Student: The target is 1,4-dihydroxy-2-naphthoyl-CoA hydrolase from Pseudomonadota: MEYEYRFQVRLHDTDHAGVVFFAHLFTHAHDAYEAFMASVGLGLGALIADGVRLPVAHADADYLLPLHHGEEVAVTLAIAELGRTSFTVAYEFRCDGELRARLRTVHVFLDTQSGRPADLPQDMRAQLGPFGLEDD

The starting design is an 83-residue minibinder: SLREFFDQILERFRNGDFEPLLDHMSQEELASFLEQGGAEVPEGASREELEELLEEYAENPENKQRLEEILSEEFDPVIEIWQ

Structure prediction before any mutation:
């Protein structure tokens, strides 16, 4: 399965030429990530209240074509990898079906008591698994 | 962390290695970035011409510092969101 998040490029996302600066794509990816996590029962607010932290260990991006003010962007989110202590989220930004950028974030599950990486809880793994890229 | 991702781009830029930044910018973005930093960007400049302009423009330390400040101002708010 894939999760879809949509947003419209706002003026404050853009520079003088009306183009989105590449770092701002990570802002929109966070919006997509937060919405996705809520949709699968892993809402970030609840995780924080339970002392669960999922910091980003690594990030990557491919900026293929620009995004412009006023464009409606579809962000598709999938789980590119489900590791023992981490998972990788892949984001694809499209306008009218045209791929404009790919982003990836690697999230590590930390035990709040020790602050060290720990095994992903089995229920979390089960909730993320349906969105894996190998599945169709 | 996301801070490491952006800090590495900025650190490499400070040391005159622009490839990490260039790998993350479209042609339109690069043109706009140079204009914001005060460069005179020729209309219709190719990607290669824009990359050459960046290298030439950043030879002046004051120009390089202006570009660096733009990057830092754009990166910091994004990093805070993901913390």

Where do they meet?

Tutor: The binder's helices cover the target's F21, F22, A23 and F26, while binder W82 sits in a pocket that includes target H30 and Y33. Alongside runs a target strand, A57 to Y63, followed by a loop, L64 to P66. All structures and outcomes here are computed, not measured. Each mutant is built on and compared with the reference, the best design so far.

Student: Hypothetically, would L2Y+E28D+F75Y make binding worse or better?

Tutor: Far worse, by prediction. In the reference, binder L2 rests on target F26, E28 hydrogen-bonds to target H68, and F75 covers target F21, F22 and A23. The mutant cannot be placed reliably on the target, so its contacts offer no explanation.

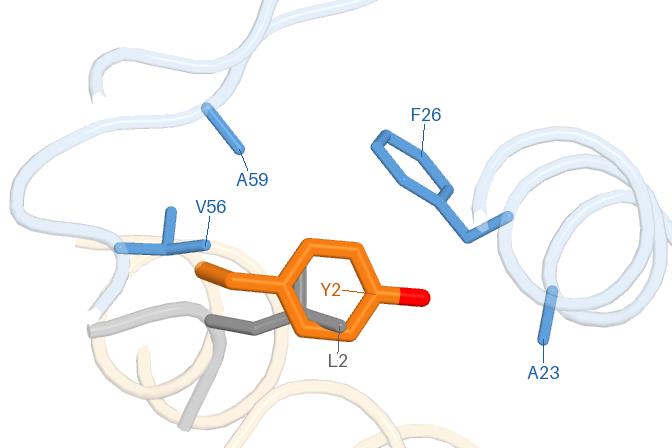
L2Y, with the old side chain gray, the new one orange, and target A23, F26, V56 and A59 blue. Only one of the repeated predictions is pictured each time, with dashes for its possible hydrogen bonds; only those that persist from model to model count as bonds in the text.

Student: Is N15A+H24R+P77E predicted to bind more strongly?

Tutor: Yes, it appears to, and it becomes the reference. Binder H24 lies against target F22, A61 and Y63; arginine keeps F22 and forms a salt bridge with target D60. E77 reaches the target's H24, which proline does not, while position 15 stays off the interface. Either new contact could contribute.

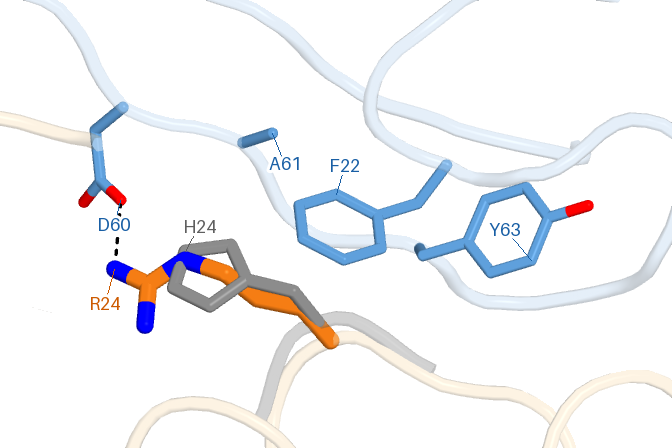
H24R beside target F22, D60, A61 and Y63.

Student: Would S1Y+S32N likely compromise the binder's hold?

Tutor: Yes, a weaker hold is predicted. Y1 keeps serine's backbone hydrogen bond to target A57 and adds packing there. However, N32 only grazes target D15, to which S32 hydrogen-bonds, and that loss may outweigh the addition.

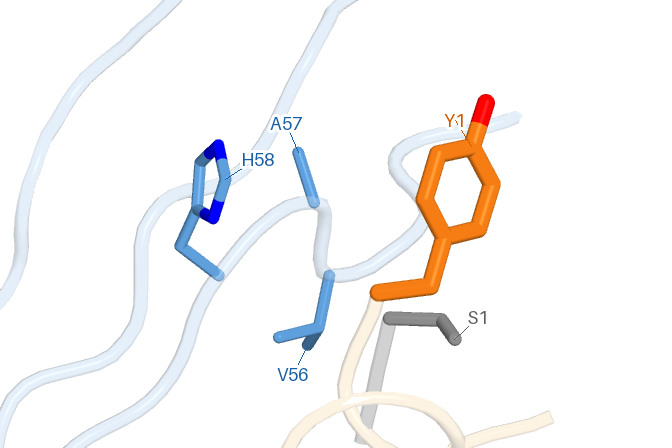
S1Y beside target V56, A57 and H58.

Student: Would F5N+E28L+E77L make binding worse or better?

Tutor: Much worse, as modelled. Binder F5 spreads over target F26, A59 and D60, whereas asparagine offers just a hydrogen bond to that A59's backbone. L28 cannot keep glutamate's hydrogen bond to target H68, and L77 nearly loses target H24. Any of these losses could matter.

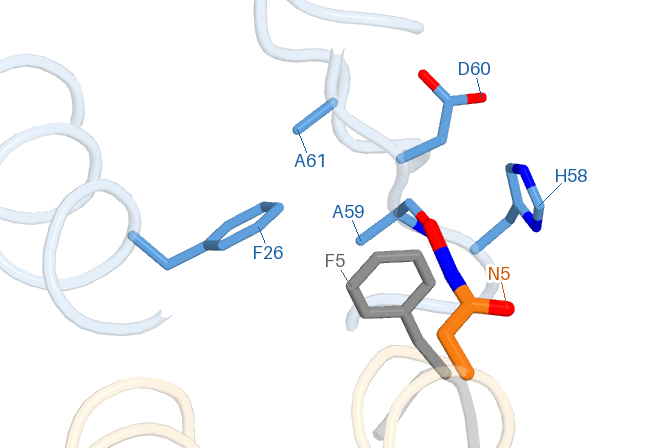
F5N beside target F26, A59 and D60.

Student: Is D23N+E29Y+I70S predicted to bind more strongly?

Tutor: Yes, far more strongly, and it becomes the reference. Y29 keeps glutamate's hydrogen bond to the target's F22 backbone, leaves target F21, and extends along target L64, L65 and P66. Binder R24 and S26 now pair their backbones with target Y63, and S26 also bonds to target L64. N23 makes no lasting contact and S70 only brushes target F21, so the new fit along strand and loop plausibly explains the gain.

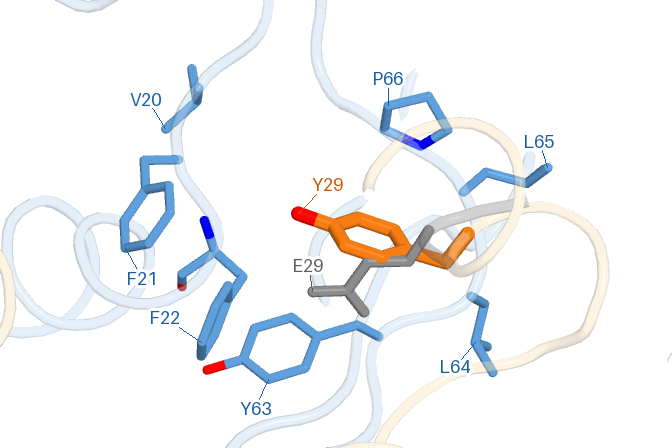
E29Y beside target F22 and Y63 to P66, with the old binder laid onto the new pose.

Student: Would E4D+L21R+I81V likely compromise the hold?

Tutor: Yes, severely, the prediction says. R21 trades leucine's packing on target F22 for a salt bridge with target D60. The shorter V81 keeps target H30 but loses T27, and D4 gives up a faint touch on target A57. Binder R24 and S26 also lose hydrogen bonds to target Y63 and L64, respectively. New charge pairs apparently fail to compensate.

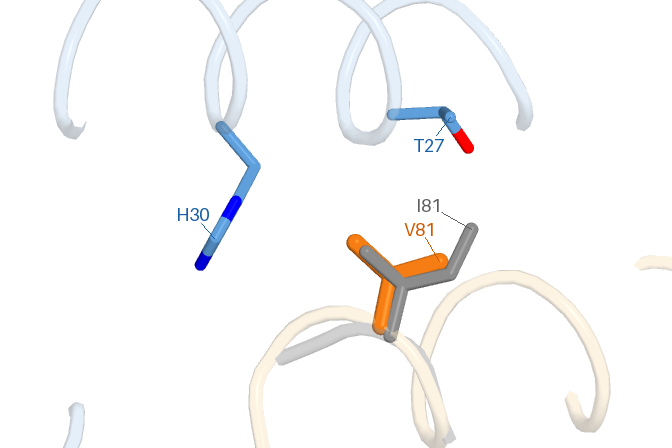
I81V beside target T27 and H30.

Student: Hypothetically, would S1V+M25L make binding worse or better?

Tutor: Far worse, as computed. V1 retains the backbone bond to target A57, and L25 keeps methionine's contact with target F22 while adding Y63. With only modest shifts elsewhere, the contacts don't explain the drop.

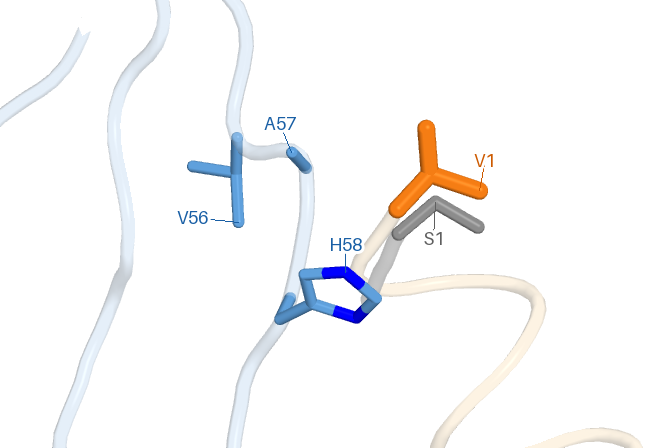
S1V beside target V56, A57 and H58.

Student: Is F6Y+E28D+Y29W predicted to bind more strongly?

Tutor: No, it appears to bind much more weakly. W29 still covers the target's loop, but its hydrogen bond goes to target L65 instead of F22. Y6 gains a bond to the target's A23 backbone and loses target F26, while D28 shifts from target L65 to P66. A hydroxyl may be unwelcome in position 6's hydrophobic surroundings, though nothing isolates it.

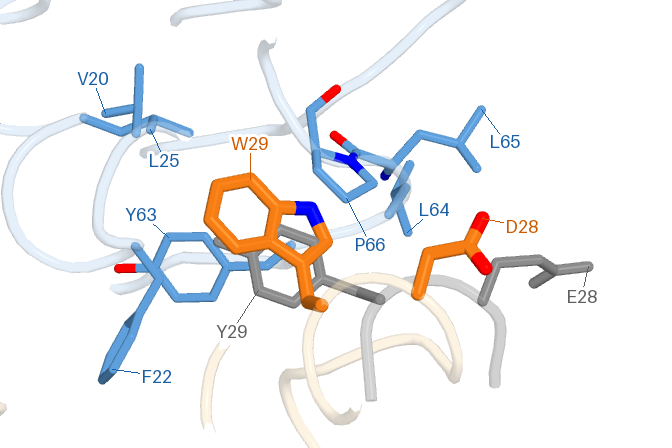
Y29W and E28D beside target F22, L25 and Y63 to P66.

Student: Would L2Q+Y29F likely compromise the hold?

Tutor: Yes, a large loss is expected. Lacking the hydroxyl, F29 makes no bond to target F22 and leaves the L64 to P66 loop for target F21. Binder R24 loses its backbone pairing with target Y63 too. Q2 adds target V56 and A59 to its F26 contact, but places a polar amide among nonpolar groups. Either substitution could be costly.

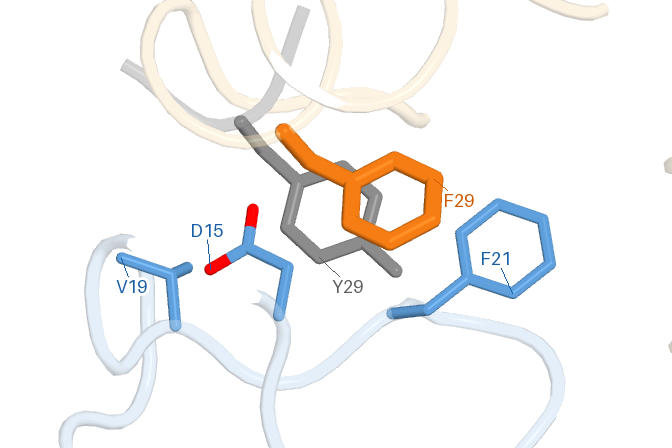
Y29F beside target D15, V19 and F21, with the old binder laid onto the new pose.

Student: Would F5D+L21E make binding worse or better?

Tutor: Predicted binding is far worse. D5 abandons phenylalanine's patch on target F26, A59 and D60 for target H58, and E21 loses leucine's contact with target F22. Both replace hydrophobic cover with negative charge, which probably suits neither the target's rings nor its acidic D60.

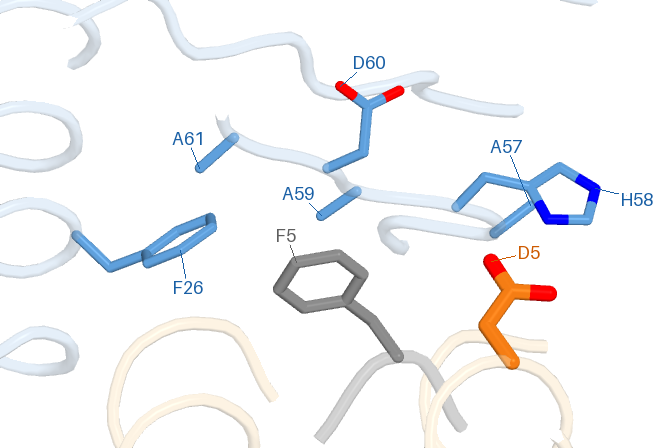
F5D beside target F26, H58, A59 and D60.

Student: Is Y29V+E74S predicted to bind more strongly?

Tutor: Yes, it appears to, and it becomes the reference. V29 loses tyrosine's hydrogen bond yet still rests on target Y63, L64 and L65. S74 keeps target F21 but gives up glutamate's bond to target H24. Meanwhile, binder F33 gains target F21 and Q36 bonds to target D15. Smaller side chains may let these neighbours settle closer; evidently position 29 can do without a ring or hydroxyl here.

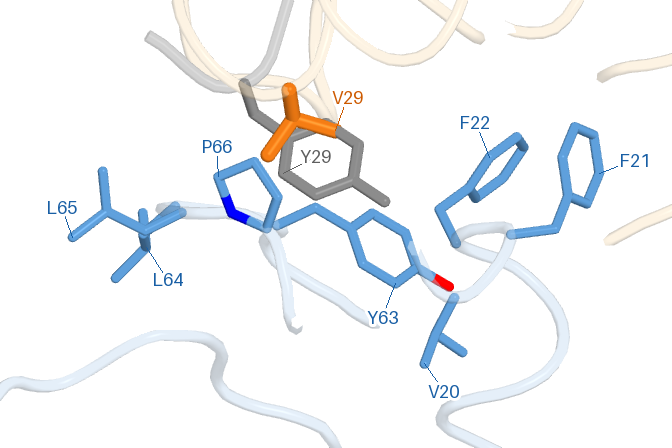
Y29V beside target F22, Y63, L64 and L65.

Student: Would S32T+W82F likely compromise the hold?

Tutor: Yes, the modelled hold weakens greatly. W82 hydrogen-bonds to the target's F26 backbone and fills the pocket of target A29, H30, Y33, V56, T105 and H107. Phenylalanine, smaller and without the indole NH, reaches only target F26 and H30. That seems the likelier cause, since T32 merely firms up a glancing contact with target V19.

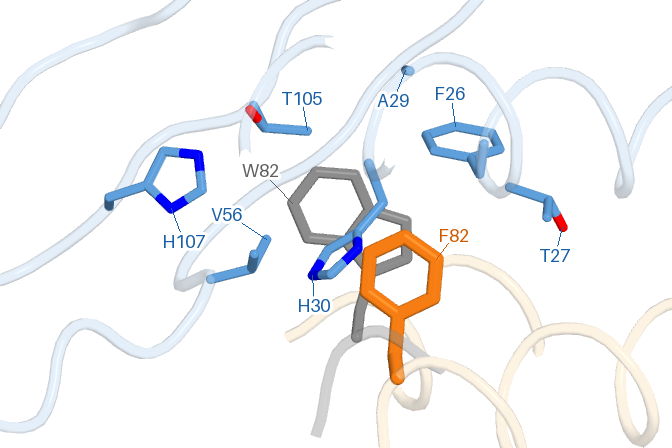
W82F beside target F26, H30, V56, T105 and H107.

Student: Hypothetically, would R24A+L71Y+S74G make binding worse or better?

Tutor: Much worse, by prediction. A24 keeps the backbone pairing with target Y63 but loses the salt bridge to target D60. Y71 loses leucine's packing on target F21 and F22, and binder G74, F33 and Q36 also leave that F21. Both the missing charge and the uncovered ring may contribute.

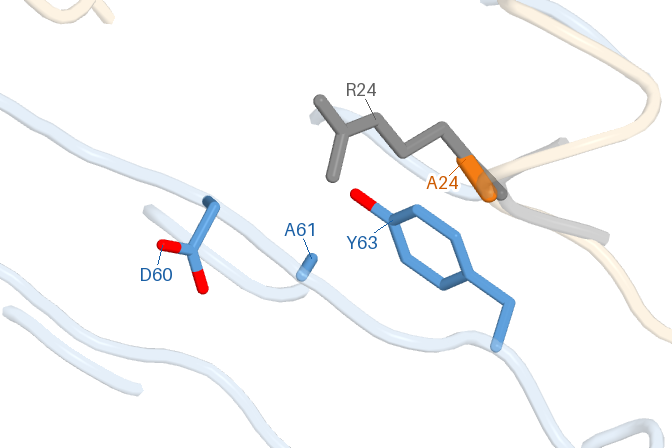
R24A beside target D60, A61 and Y63.

Student: Is R24K+Q36E+S70I predicted to bind more strongly?

Tutor: No, it appears to bind more weakly. K24 preserves the salt bridge to target D60, but both it and binder S26 lose their backbone pairing with target Y63. E36 loses glutamine's bonds to target D15 and V19, perhaps repelled by the aspartate, and I70 leaves target F21.

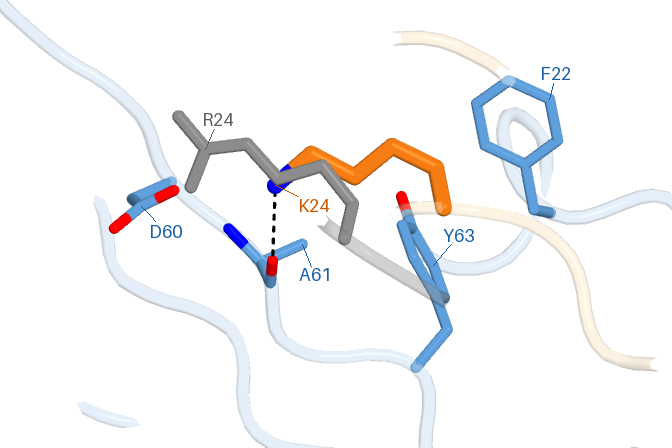
R24K beside target F22, D60, A61 and Y63.

Student: Would R24P+F75V+E77F likely compromise the hold?

Tutor: Yes, it is computed to loosen sharply. P24 stays on target Y63 but has no charge for target D60. V75 seems too short to reach target F22 and A23 as phenylalanine does. F77 lies against target H24 and T27, without glutamate's hydrogen bond. Their separate costs are unknown.

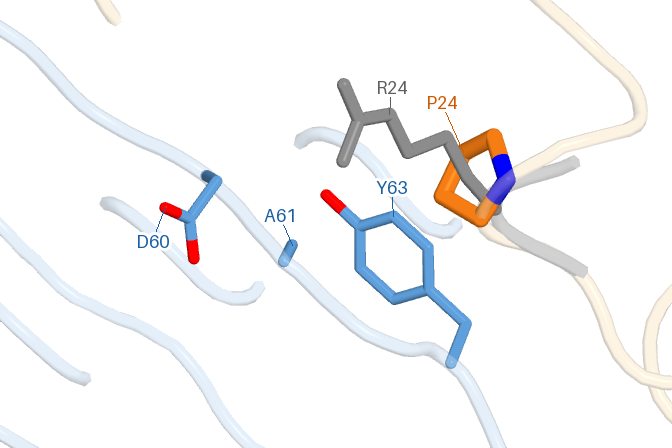
R24P beside target D60, A61 and Y63.

Student: Would R24K+E77D make binding worse or better?

Tutor: Far worse, as modelled, although both charges are conserved. Here K24 touches target F22 and Y63 without bridging to D60, and the shorter D77 loses target H24. Binder S26 also loses its bonds to target Y63 and L64. Reach and shape seem to matter beyond charge.

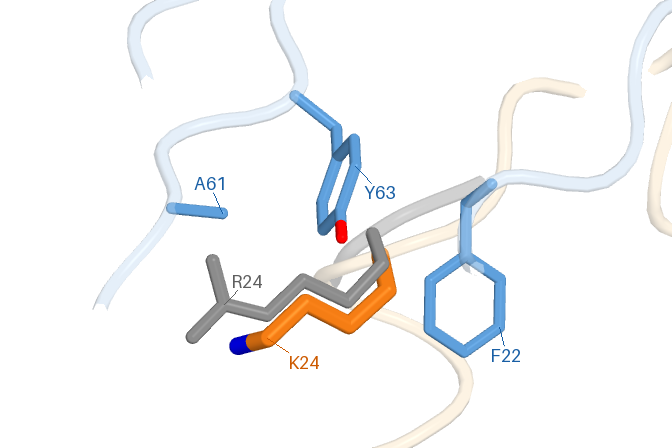
R24K beside target F22, A61 and Y63, with the old binder laid onto the new pose.

Student: Is S74L+E77R predicted to bind more strongly?

Tutor: No, it appears to bind far more weakly. L74 adds target A23 and H24 to serine's F21 contact, but R77 loses glutamate's hydrogen bond to that histidine. Binder F6 and L21 also slip off target A23 and F22, respectively. The charge reversal, the added bulk or both may disturb the fit.

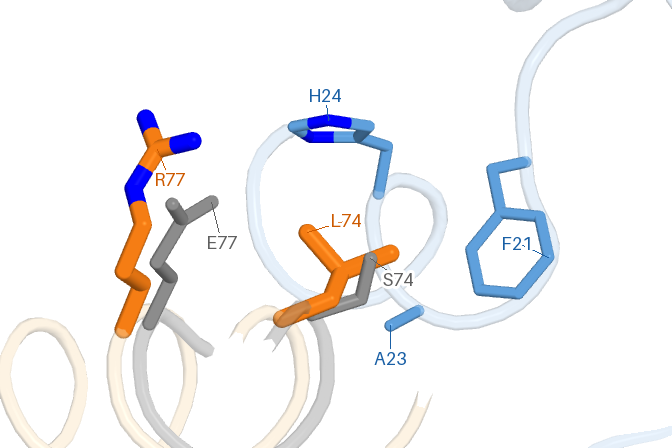
S74L and E77R beside target F21, A23 and H24.

Student: Would S1K+E28T+F75Y likely compromise the hold?

Tutor: Yes, a much weaker hold is predicted. K1 keeps the backbone bond to target A57, and T28 keeps target L65 while adding P66. Y75, however, loses target F22 and scarcely reaches A23, and binder L21 and M25 also leave that F22. The hydroxyl may fit this hydrophobic cluster poorly, consistent with the earlier F75Y mutant, though neither isolates it.

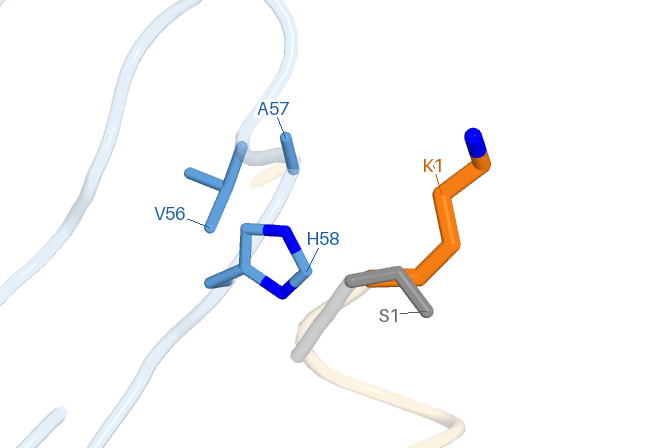
S1K beside target V56, A57 and H58.

Student: Which design comes out best overall?

Tutor: The one carrying N15A+D23N+H24R+E29V+I70S+E74S+P77E. Its interface is confidently modelled, and it is predicted to bind far better than the start. Its sequence is: SLREFFDQILERFRAGDFEPLLNRMSQEVLASFLEQGGAEVPEGASREELEELLEEYAENPENKQRLEESLSESFDEVIEIWQ

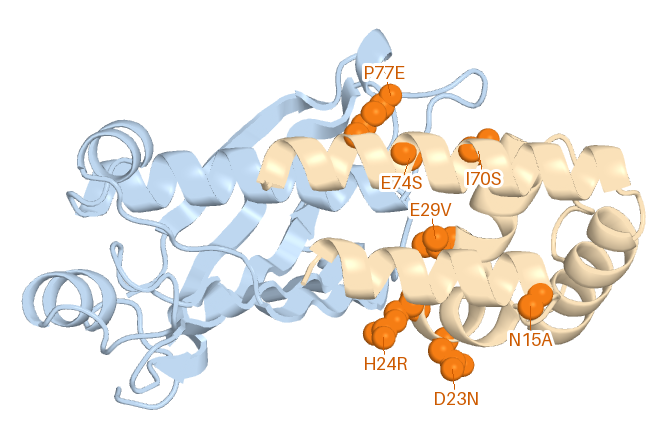
The final complex, with the target pale blue, the binder pale orange and side chains that differ from the start as orange spheres.

Student: So what does this target want from a binder?

Tutor: The predictions favor hydrophobic cover for target F21, F22, A23 and F26, supplied by binder L2, F5, F6, L21, M25, F33, L71, F75 and V78. They also favor I81 against target T27 and H30, and tryptophan at 82 to fill the pocket and donate a hydrogen bond.

Around that core, they favor arginine at 24 for target D60, backbone pairing from 24 and 26 to target Y63, glutamine at 36 for target D15, and glutamate at 77 for target H24. Position 29 does best against target Y63 to L65, as valine accompanied by serine at 74.

Because substitutions come in groups, these preferences are inferences. The predictions argue against putting charges or hydroxyls at 5, 6, 21 or 75, shrinking 75, 81 or 82, and assuming that a side chain of like charge can replace R24 or E77.